The binder covers a patch of ribosome-binding factor A, from Candidatus Falkowbacteria, where a helical stretch lies beside the edge of a β-strand. Hydrophobic side chains fill the space between them, and lysines line the rim. The binder is a nanobody (VHH) that reaches this surface mainly through CDR3.

Target sequence: MSLRTEQFSKLLKRELGEYFLKEIEFPNGCFATITRINVAPDLKYGEVWLSILPEKFVPVALKTISKRIHGFEKKFFKKSSSKFIPKLIFKLDTGESEAEEVERLIAQIQDESNSIK

Starting binder sequence: QVQLVESGGGLVQAGGSLRLSCAASGRSFSDYNMAWFRQAPGKEREFVAAVRWSGSTEYADSVKGRFTISRDNAKNTVFLQMNSLKPEDTAVYYCAAGGSFDPVYYEEVYDYWGQGTQVTVSS

The predicted pose of the binder on its target:
Amino acid sequence: MSLRTEQFSKLLKRELGEYFLKEIEFPNGCFATITRINVAPDLKYGEVWLSILPEKFVPVALKTISKRIHGFEKKFFKKSSSKFIPKLIFKLDTGESEAEEVERLIAQIQDESNSIK
Amino acid sequence: QVQLVESGGGLVQAGGSLRLSCAASGRSFSDYNMAWFRQAPGKEREFVAAVRWSGSTEYADSVKGRFTISRDNAKNTVFLQMNSLKPEDTAVYYCAAGGSFDPVYYEEVYDYWGQGTQVTVSS
């Protein structure tokens, strides 16, 4: 992961987050947030992870984002000095990522215990 | 703008096979996720299969092992090979194309839809 990729990910998350707040009107009671952005090392695509709650709003929230995302892309590229326009891939962030983190930590503790022996 | 035209539907006996095609017009076909949905009379439209711009695929549980989705970016065409057909597969089949949403099984993420092609499976 290069410094350039990390800087670009931070810029993209800030700009997209502001766009969500200002330009996208989600249904009343729907909470949609960007939890993380991962940009590929070659800057050709970026994964945008979304948390949408309650779950019943997922289809309508995705539709709402789909209708507005081209406006973001136009505004972002006018402001950006980057020569690359990454393809944005929207993904749903679920509790499974947190469970995987816990499982990884447990495995690490077991490995440390075994290595002492 | 993308226009989608399905073909290959028809009447087939149970246990038989059909191959559906979806011809896409317009530029940037290789950038789209492509999917098939189906709607039986009196039922909600349901997800059947998708092939992402990356080439990865996803299938509804009801068709796994029997149906195969594929794409030919040189010909701007998506295919659905349907084997071991059952009467329950009787429906109008729709081709769909959408933006960059990884959850491909929601019809809400698709911007362009074909007119549909009828598949009828007789017992």

All structures here are computed rather than measured, as is every verdict on whether a swap helps, hurts or leaves binding alone. Numbering runs sequentially along each chain, without an antibody scheme. Each variant is made from the running best, initially the starting binder, and only improvements carry forward.

## Variant 1: Y106M and V109I

In CDR3, Y106 rests against the target's V58, P59 and L62, while V109 also touches L62. From what the model says, the two swaps together likely diminish binding greatly. No reliable placement of the binder emerges, so the new contacts are unknown and neither swap can be blamed alone.

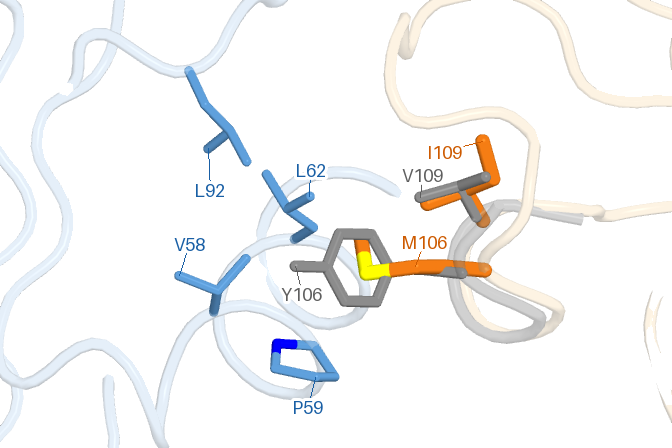
Y106M and V109I near target V58, P59, L62 and L92, with old side chains gray, new ones orange and target residues blue. Only one of the repeated predictions is pictured each time, with dashes for its possible hydrogen bonds; the text counts only contacts that most of the models share.

## Variant 2: E108N

E108, in CDR3, lies against P59 and K63 on the target's helix. Bearing E108N, the binder is predicted to bind less strongly. N108 keeps both contacts and adds a hydrogen bond to the P59 backbone. That bond apparently fails to make up for losing a negative charge beside K63.

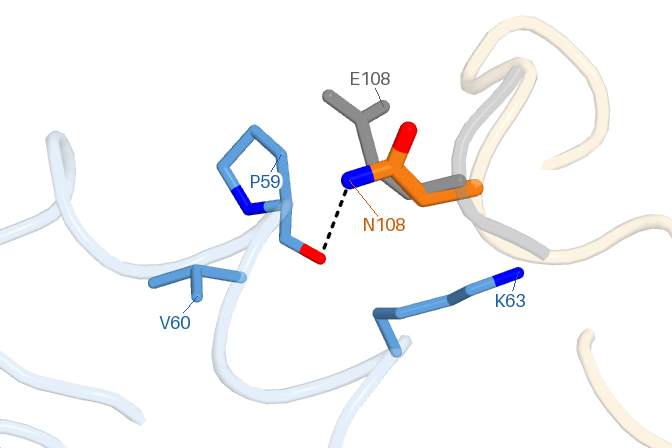
E108N beside target P59, V60 and K63.

## Variant 3: E108L

Leucine now replaces the same glutamate next to the target's P59 and K63. In the E108L variant, the binder's modelled hold is much weaker. Its position on the target is uncertain, but a side chain with neither charge nor polarity plausibly makes a poor neighbor for the lysine.

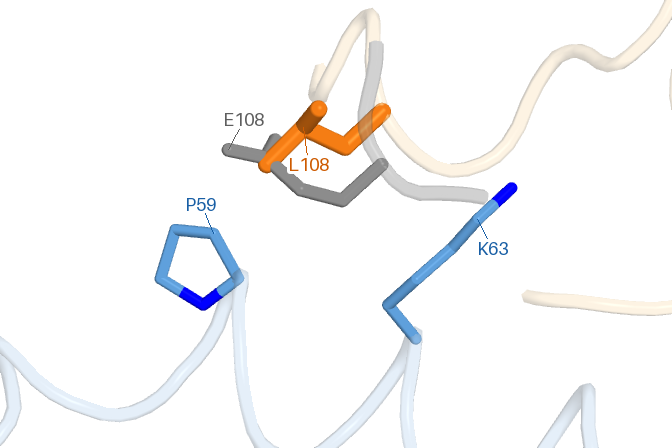
E108L with target P59 and K63.

## Variant 4: V109L

This swap lengthens the CDR3 side chain that meets the target's L62. As far as predicted binding goes, V109L is detrimental. L109 still touches L62, and the binder's D111 gains a salt bridge to target K63, but the binder's F101 and Y106 lose touch with target I65 and L62, respectively. The extra bulk may nudge its neighbors out of place.

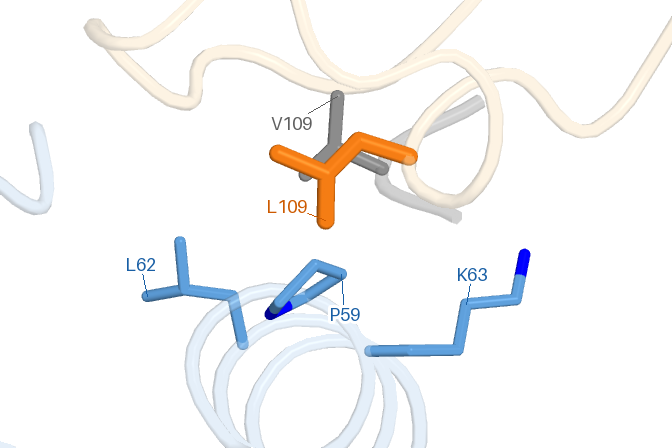
V109L among target P59, L62 and K63.

## Variant 5: S100W and Y105F

In CDR3, S100 hydrogen-bonds to the backbone of target L88 and pairs backbone to backbone with target F90, while Y105 has no lasting contact. The binder with S100W and Y105F is predicted to outbind the running best, and both swaps carry forward.

W100 gives up the bond to L88, keeps the backbone pairing, and spreads its ring across the target's I69, H70, E73, L88 and F90. The backbone of the binder's G99 also gains a hydrogen bond to target K87. F105 makes no lasting contact either. Tryptophan filling the space between helix and strand is the likely explanation, though this variant cannot separate the two swaps.

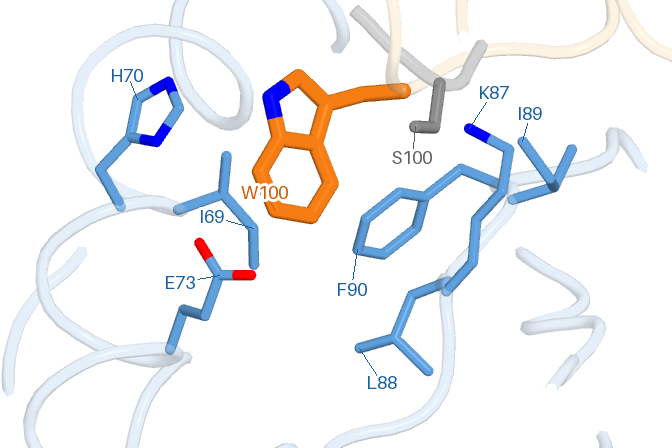
S100W amid target I69, H70, E73, L88 and F90.

## Variant 6: D102N

D102, in CDR3, forms a backbone hydrogen bond with the target's F90 and leans on K91. From what the model says, D102N likely diminishes binding. N102 makes the same contacts, so they do not explain the drop. Because the two side chains are nearly identical in shape, lost attraction to the positive K91 is a reasonable inference.

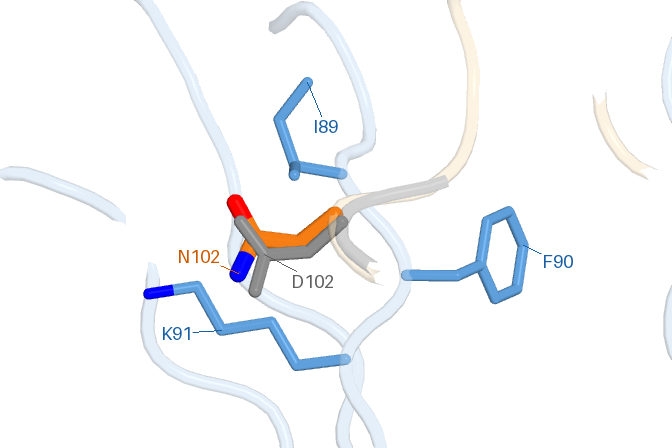
D102N along target I89, F90 and K91.

## Variant 7: D31Y

The backbone of D31, in CDR1, hydrogen-bonds to the target's K87. Bearing D31Y, the binder is expected to bind far less strongly. Y31 lies against K87 without that bond, and the binder's W53 in CDR2 loses contact with the same lysine, although its P103 picks up target L62. Trading a small acid for a bulky ring probably disturbs both fit and charge around K87.

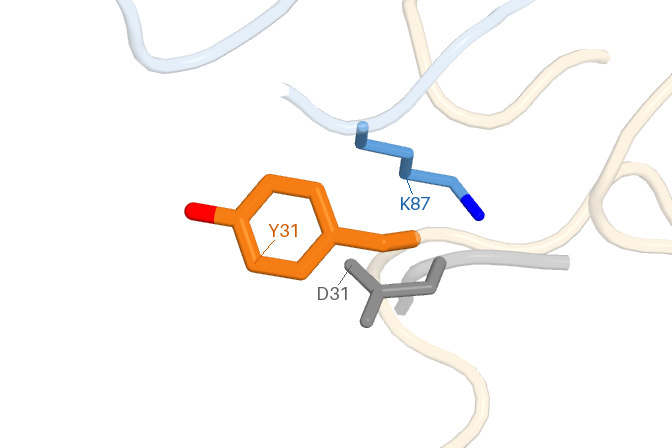
D31Y next to target K87.

## Variant 8: F101E

F101, in CDR3, nestles among the target's L62, I65, S66 and F90. In the F101E variant, the computed hold on the target is far weaker. The model cannot settle on a bound arrangement. Burying a carboxylate in this mostly nonpolar pocket would be costly, as would losing the ring that fills it.

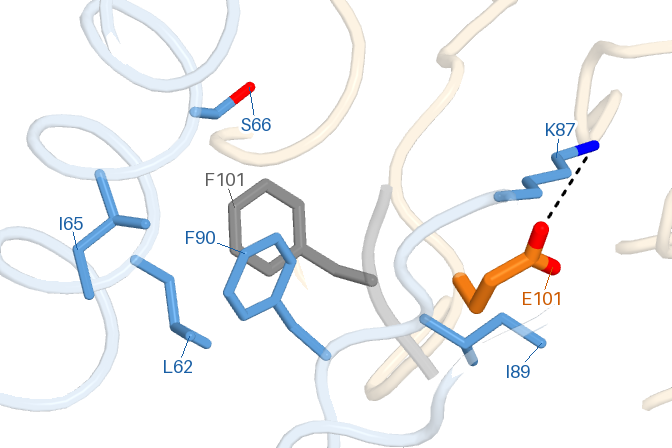
F101E with target L62, I65, S66 and F90.

## Variant 9: D31G and F101I

One swap removes the CDR1 side chain near target K87, and the other replaces the ring that touches target L62, I65, S66 and F90. For predicted binding, the pair is highly detrimental. There is no trustworthy complex to inspect. Isoleucine may fill the pocket poorly and glycine may loosen CDR1, but their shares are unknown.

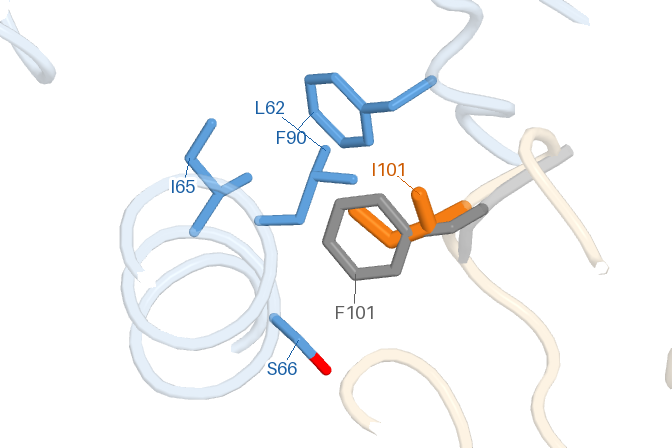
F101I among target L62, I65, S66 and F90.

## Variant 10: D111E

D111, late in CDR3, hydrogen-bonds to S66 on the target's helix. The binder with D111E outbinds the running best in the prediction and takes its place. E111 bonds instead to target H70, a turn farther along the helix. The added methylene seems to give the same charge enough reach for a better partner, one that the binder's W100 also touches.

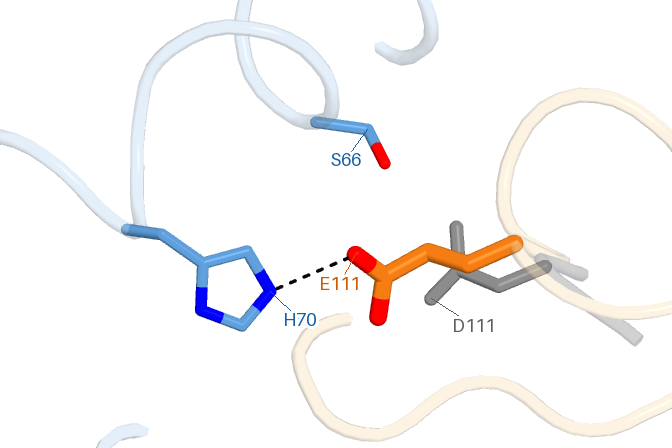
D111E beside target S66 and H70.

## Variant 11: E108K

This swap reverses the charge of the residue facing the target's P59 and K63. From what the model says, E108K likely diminishes binding sharply. K108 stays against P59 but no longer touches K63. Repulsion between the lysines would fit, and together with the asparagine and leucine results it suggests that the negative charge matters here.

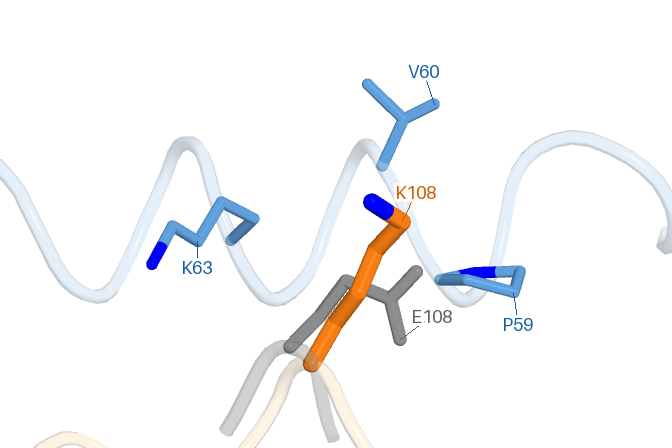
E108K near target P59, V60 and K63.

## Variant 12: W100L and E108Y

In the running best, W100 covers the target's I69, H70, E73, L88 and F90 and also hydrogen-bonds to H70, while E108 meets target P59 and K63. Bearing W100L and E108Y, the binder is predicted to bind much less strongly. Its placement is too doubtful to yield contacts. Losing the broad ring, the charge or both could be responsible.

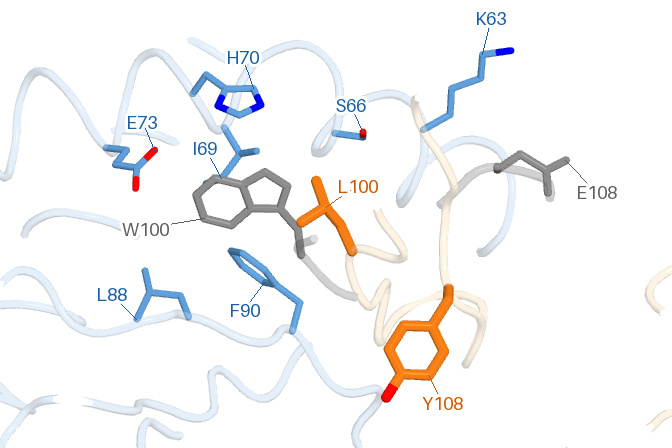
W100L and E108Y, laid onto the earlier design's pose, with target K63, I69, H70, E73, L88 and F90.

## Variant 13: Y106I

A branched aliphatic side chain replaces the tyrosine lying over the target's V58, P59 and L62. As far as modelled binding goes, Y106I is about neutral, and the running best keeps its tyrosine. I106 reaches only P59, which suggests that the ring's wider contacts add little. Variant 1 may therefore owe its drop more to V109I, although methionine is not tested alone.

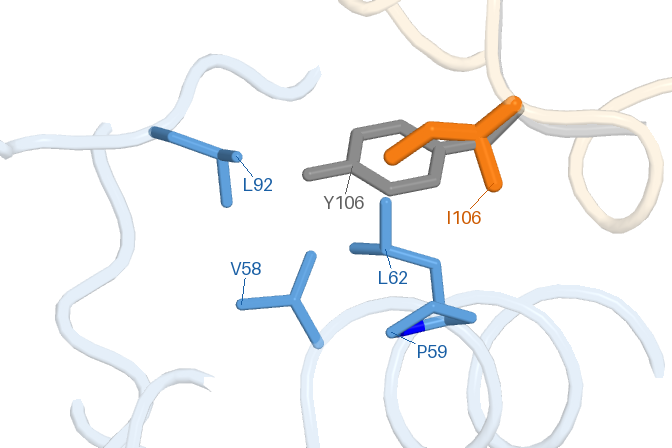
Y106I with target V58, P59, L62 and L92.

## Variant 14: W100V

Valine takes the place of the tryptophan that spans the target's helix at I69, H70 and E73 and its strand at L88 and F90. The binder with W100V is predicted to underperform the running best by a wide margin.

V100 retains the backbone bond to F90 and touches target K87, but loses the helix. The hydrogen bonds from the binder's G99 to K87 and from its E111 to H70 also vanish. Valine appears too short to bridge the gap, and may shift the surrounding loop.

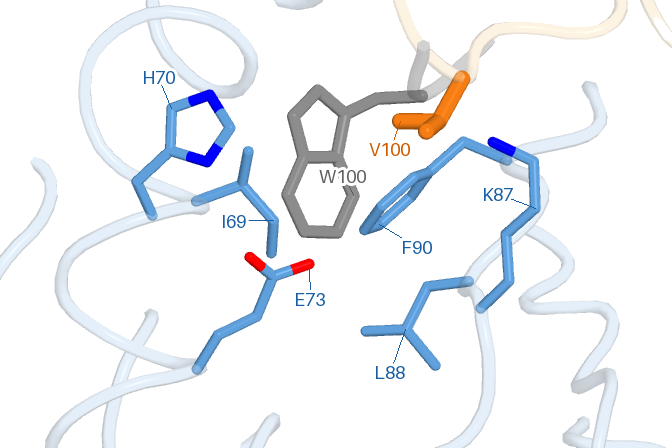
W100V amid target I69, H70, E73, K87, L88 and F90.

## Variant 15: F101A

The side chain seated among the target's L62, I65, S66 and F90 shrinks to a methyl group. From what the model says, F101A likely causes a large loss of binding. A101 touches only F90, and the neighboring W100 trades target H70 and E73 for S66. The phenylalanine seems both to fill its own pocket and to keep the tryptophan in position.

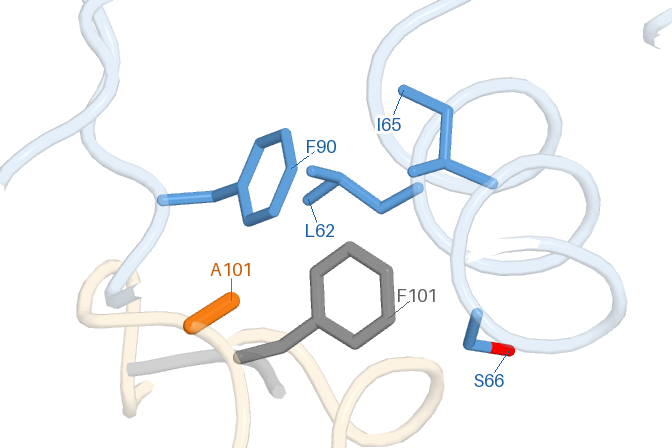
F101A beside target L62, I65, S66 and F90.

## Variant 16: V109L

The valine touching target L62 again becomes leucine, now in a binder carrying S100W, Y105F and D111E. With this swap, the binder is expected to bind far less strongly. L109 still meets L62 and no other contact changes, so the contacts leave the result unexplained. Both leucine variants are consistent with limited room at this position.

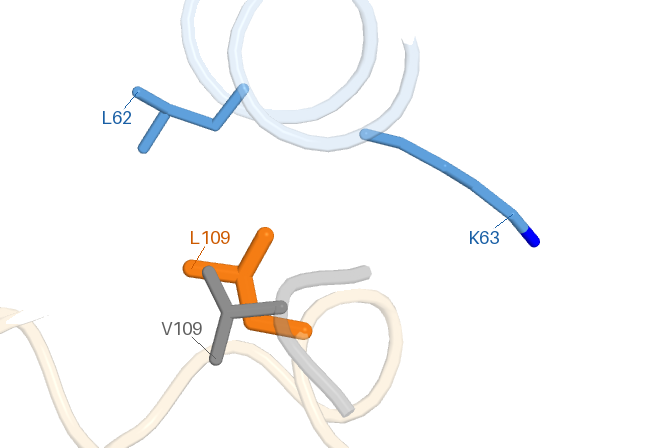
V109L next to target L62 and K63.

## Variant 17: W100G

Glycine removes the whole side chain that covers the target's I69, H70, E73, L88 and F90. In the W100G variant, the binder's predicted hold is weaker. G100 keeps only the backbone bond with F90, and the binder's G99 loses its bond to target K87.

Lost ring contacts probably account for the drop. It is milder than with valine, perhaps because flexible glycine lets the binder's E111 stay bonded to H70, whereas a β-branched residue distorts the loop.

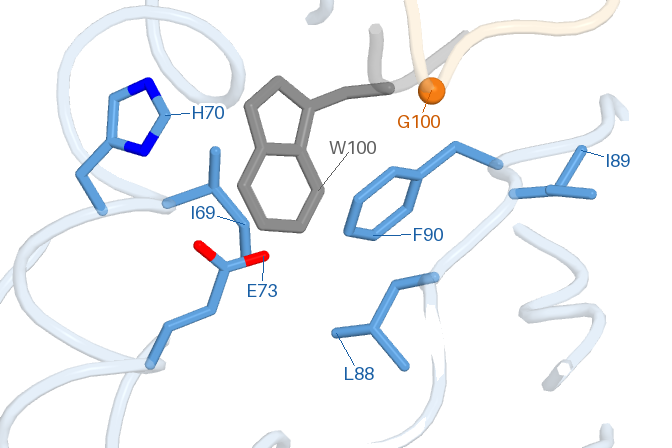
W100G with target I69, H70, E73, L88 and F90.

## Variant 18: P103V

P103 follows the strand-pairing stretch of CDR3 and, in the running best, rests on the target's L92. As far as computed binding goes, P103V is beneficial, and the swap is kept. V103 only grazes target L62 and L92, so contacts do not explain the gain. Removing proline's backbone constraint might let the adjacent residues settle more comfortably.

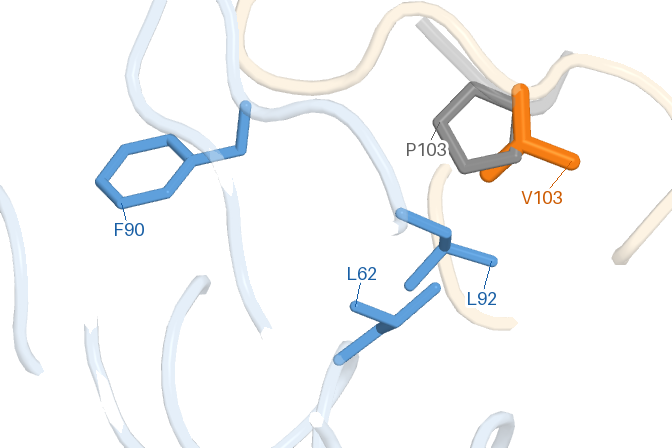
P103V near target L62, F90 and L92.

## The best design

The overall best carries S100W, P103V, Y105F and D111E, all in CDR3. It is predicted to bind far better than the starting binder, and its interface is modelled with confidence.

Final binder sequence: QVQLVESGGGLVQAGGSLRLSCAASGRSFSDYNMAWFRQAPGKEREFVAAVRWSGSTEYADSVKGRFTISRDNAKNTVFLQMNSLKPEDTAVYYCAAGGWFDVVFYEEVYEYWGQGTQVTVSS

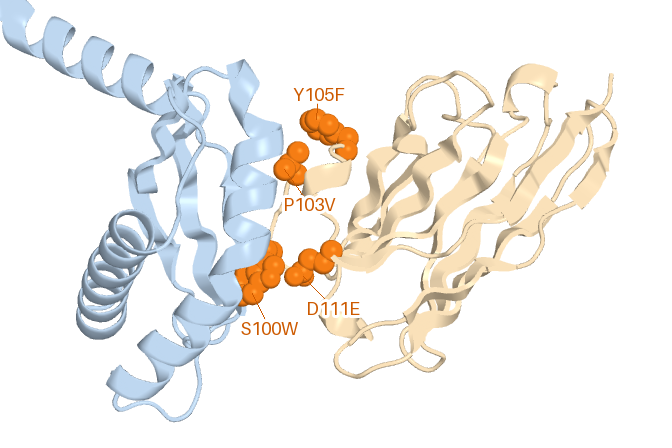
The whole final complex, with the target pale blue, the binder pale orange and side chains that differ from the start as orange spheres.

## What this target wants from a binder

The predictions favor adjacent aromatic residues at the center of the interface. The binder's W100 bridges the target's helix and strand, and its F101 fills the pocket formed by target L62, I65, S66 and F90. The backbones of binder positions 100 and 102 pair with F90, fastening this stretch to the strand edge.

Around that core, the predictions favor acidic binder residues near the target's lysines: D31 by K87, D102 by K91 and E108 by K63. At binder position 111 they prefer glutamate, which reaches target H70, and at 103 and 109 they prefer valine. Position 106 accepts isoleucine as well as tyrosine. The contributions of the binder's F105 and of its W53, which lies against target Y45, K87 and I89, are not tested separately.

The swaps to avoid, according to the model, are those that shrink either central aromatic residue, put a charge at 101, enlarge 109, or replace the acids facing the lysines. An added contact is no guarantee of better predicted binding when it costs a well-placed charge or disturbs a neighbor.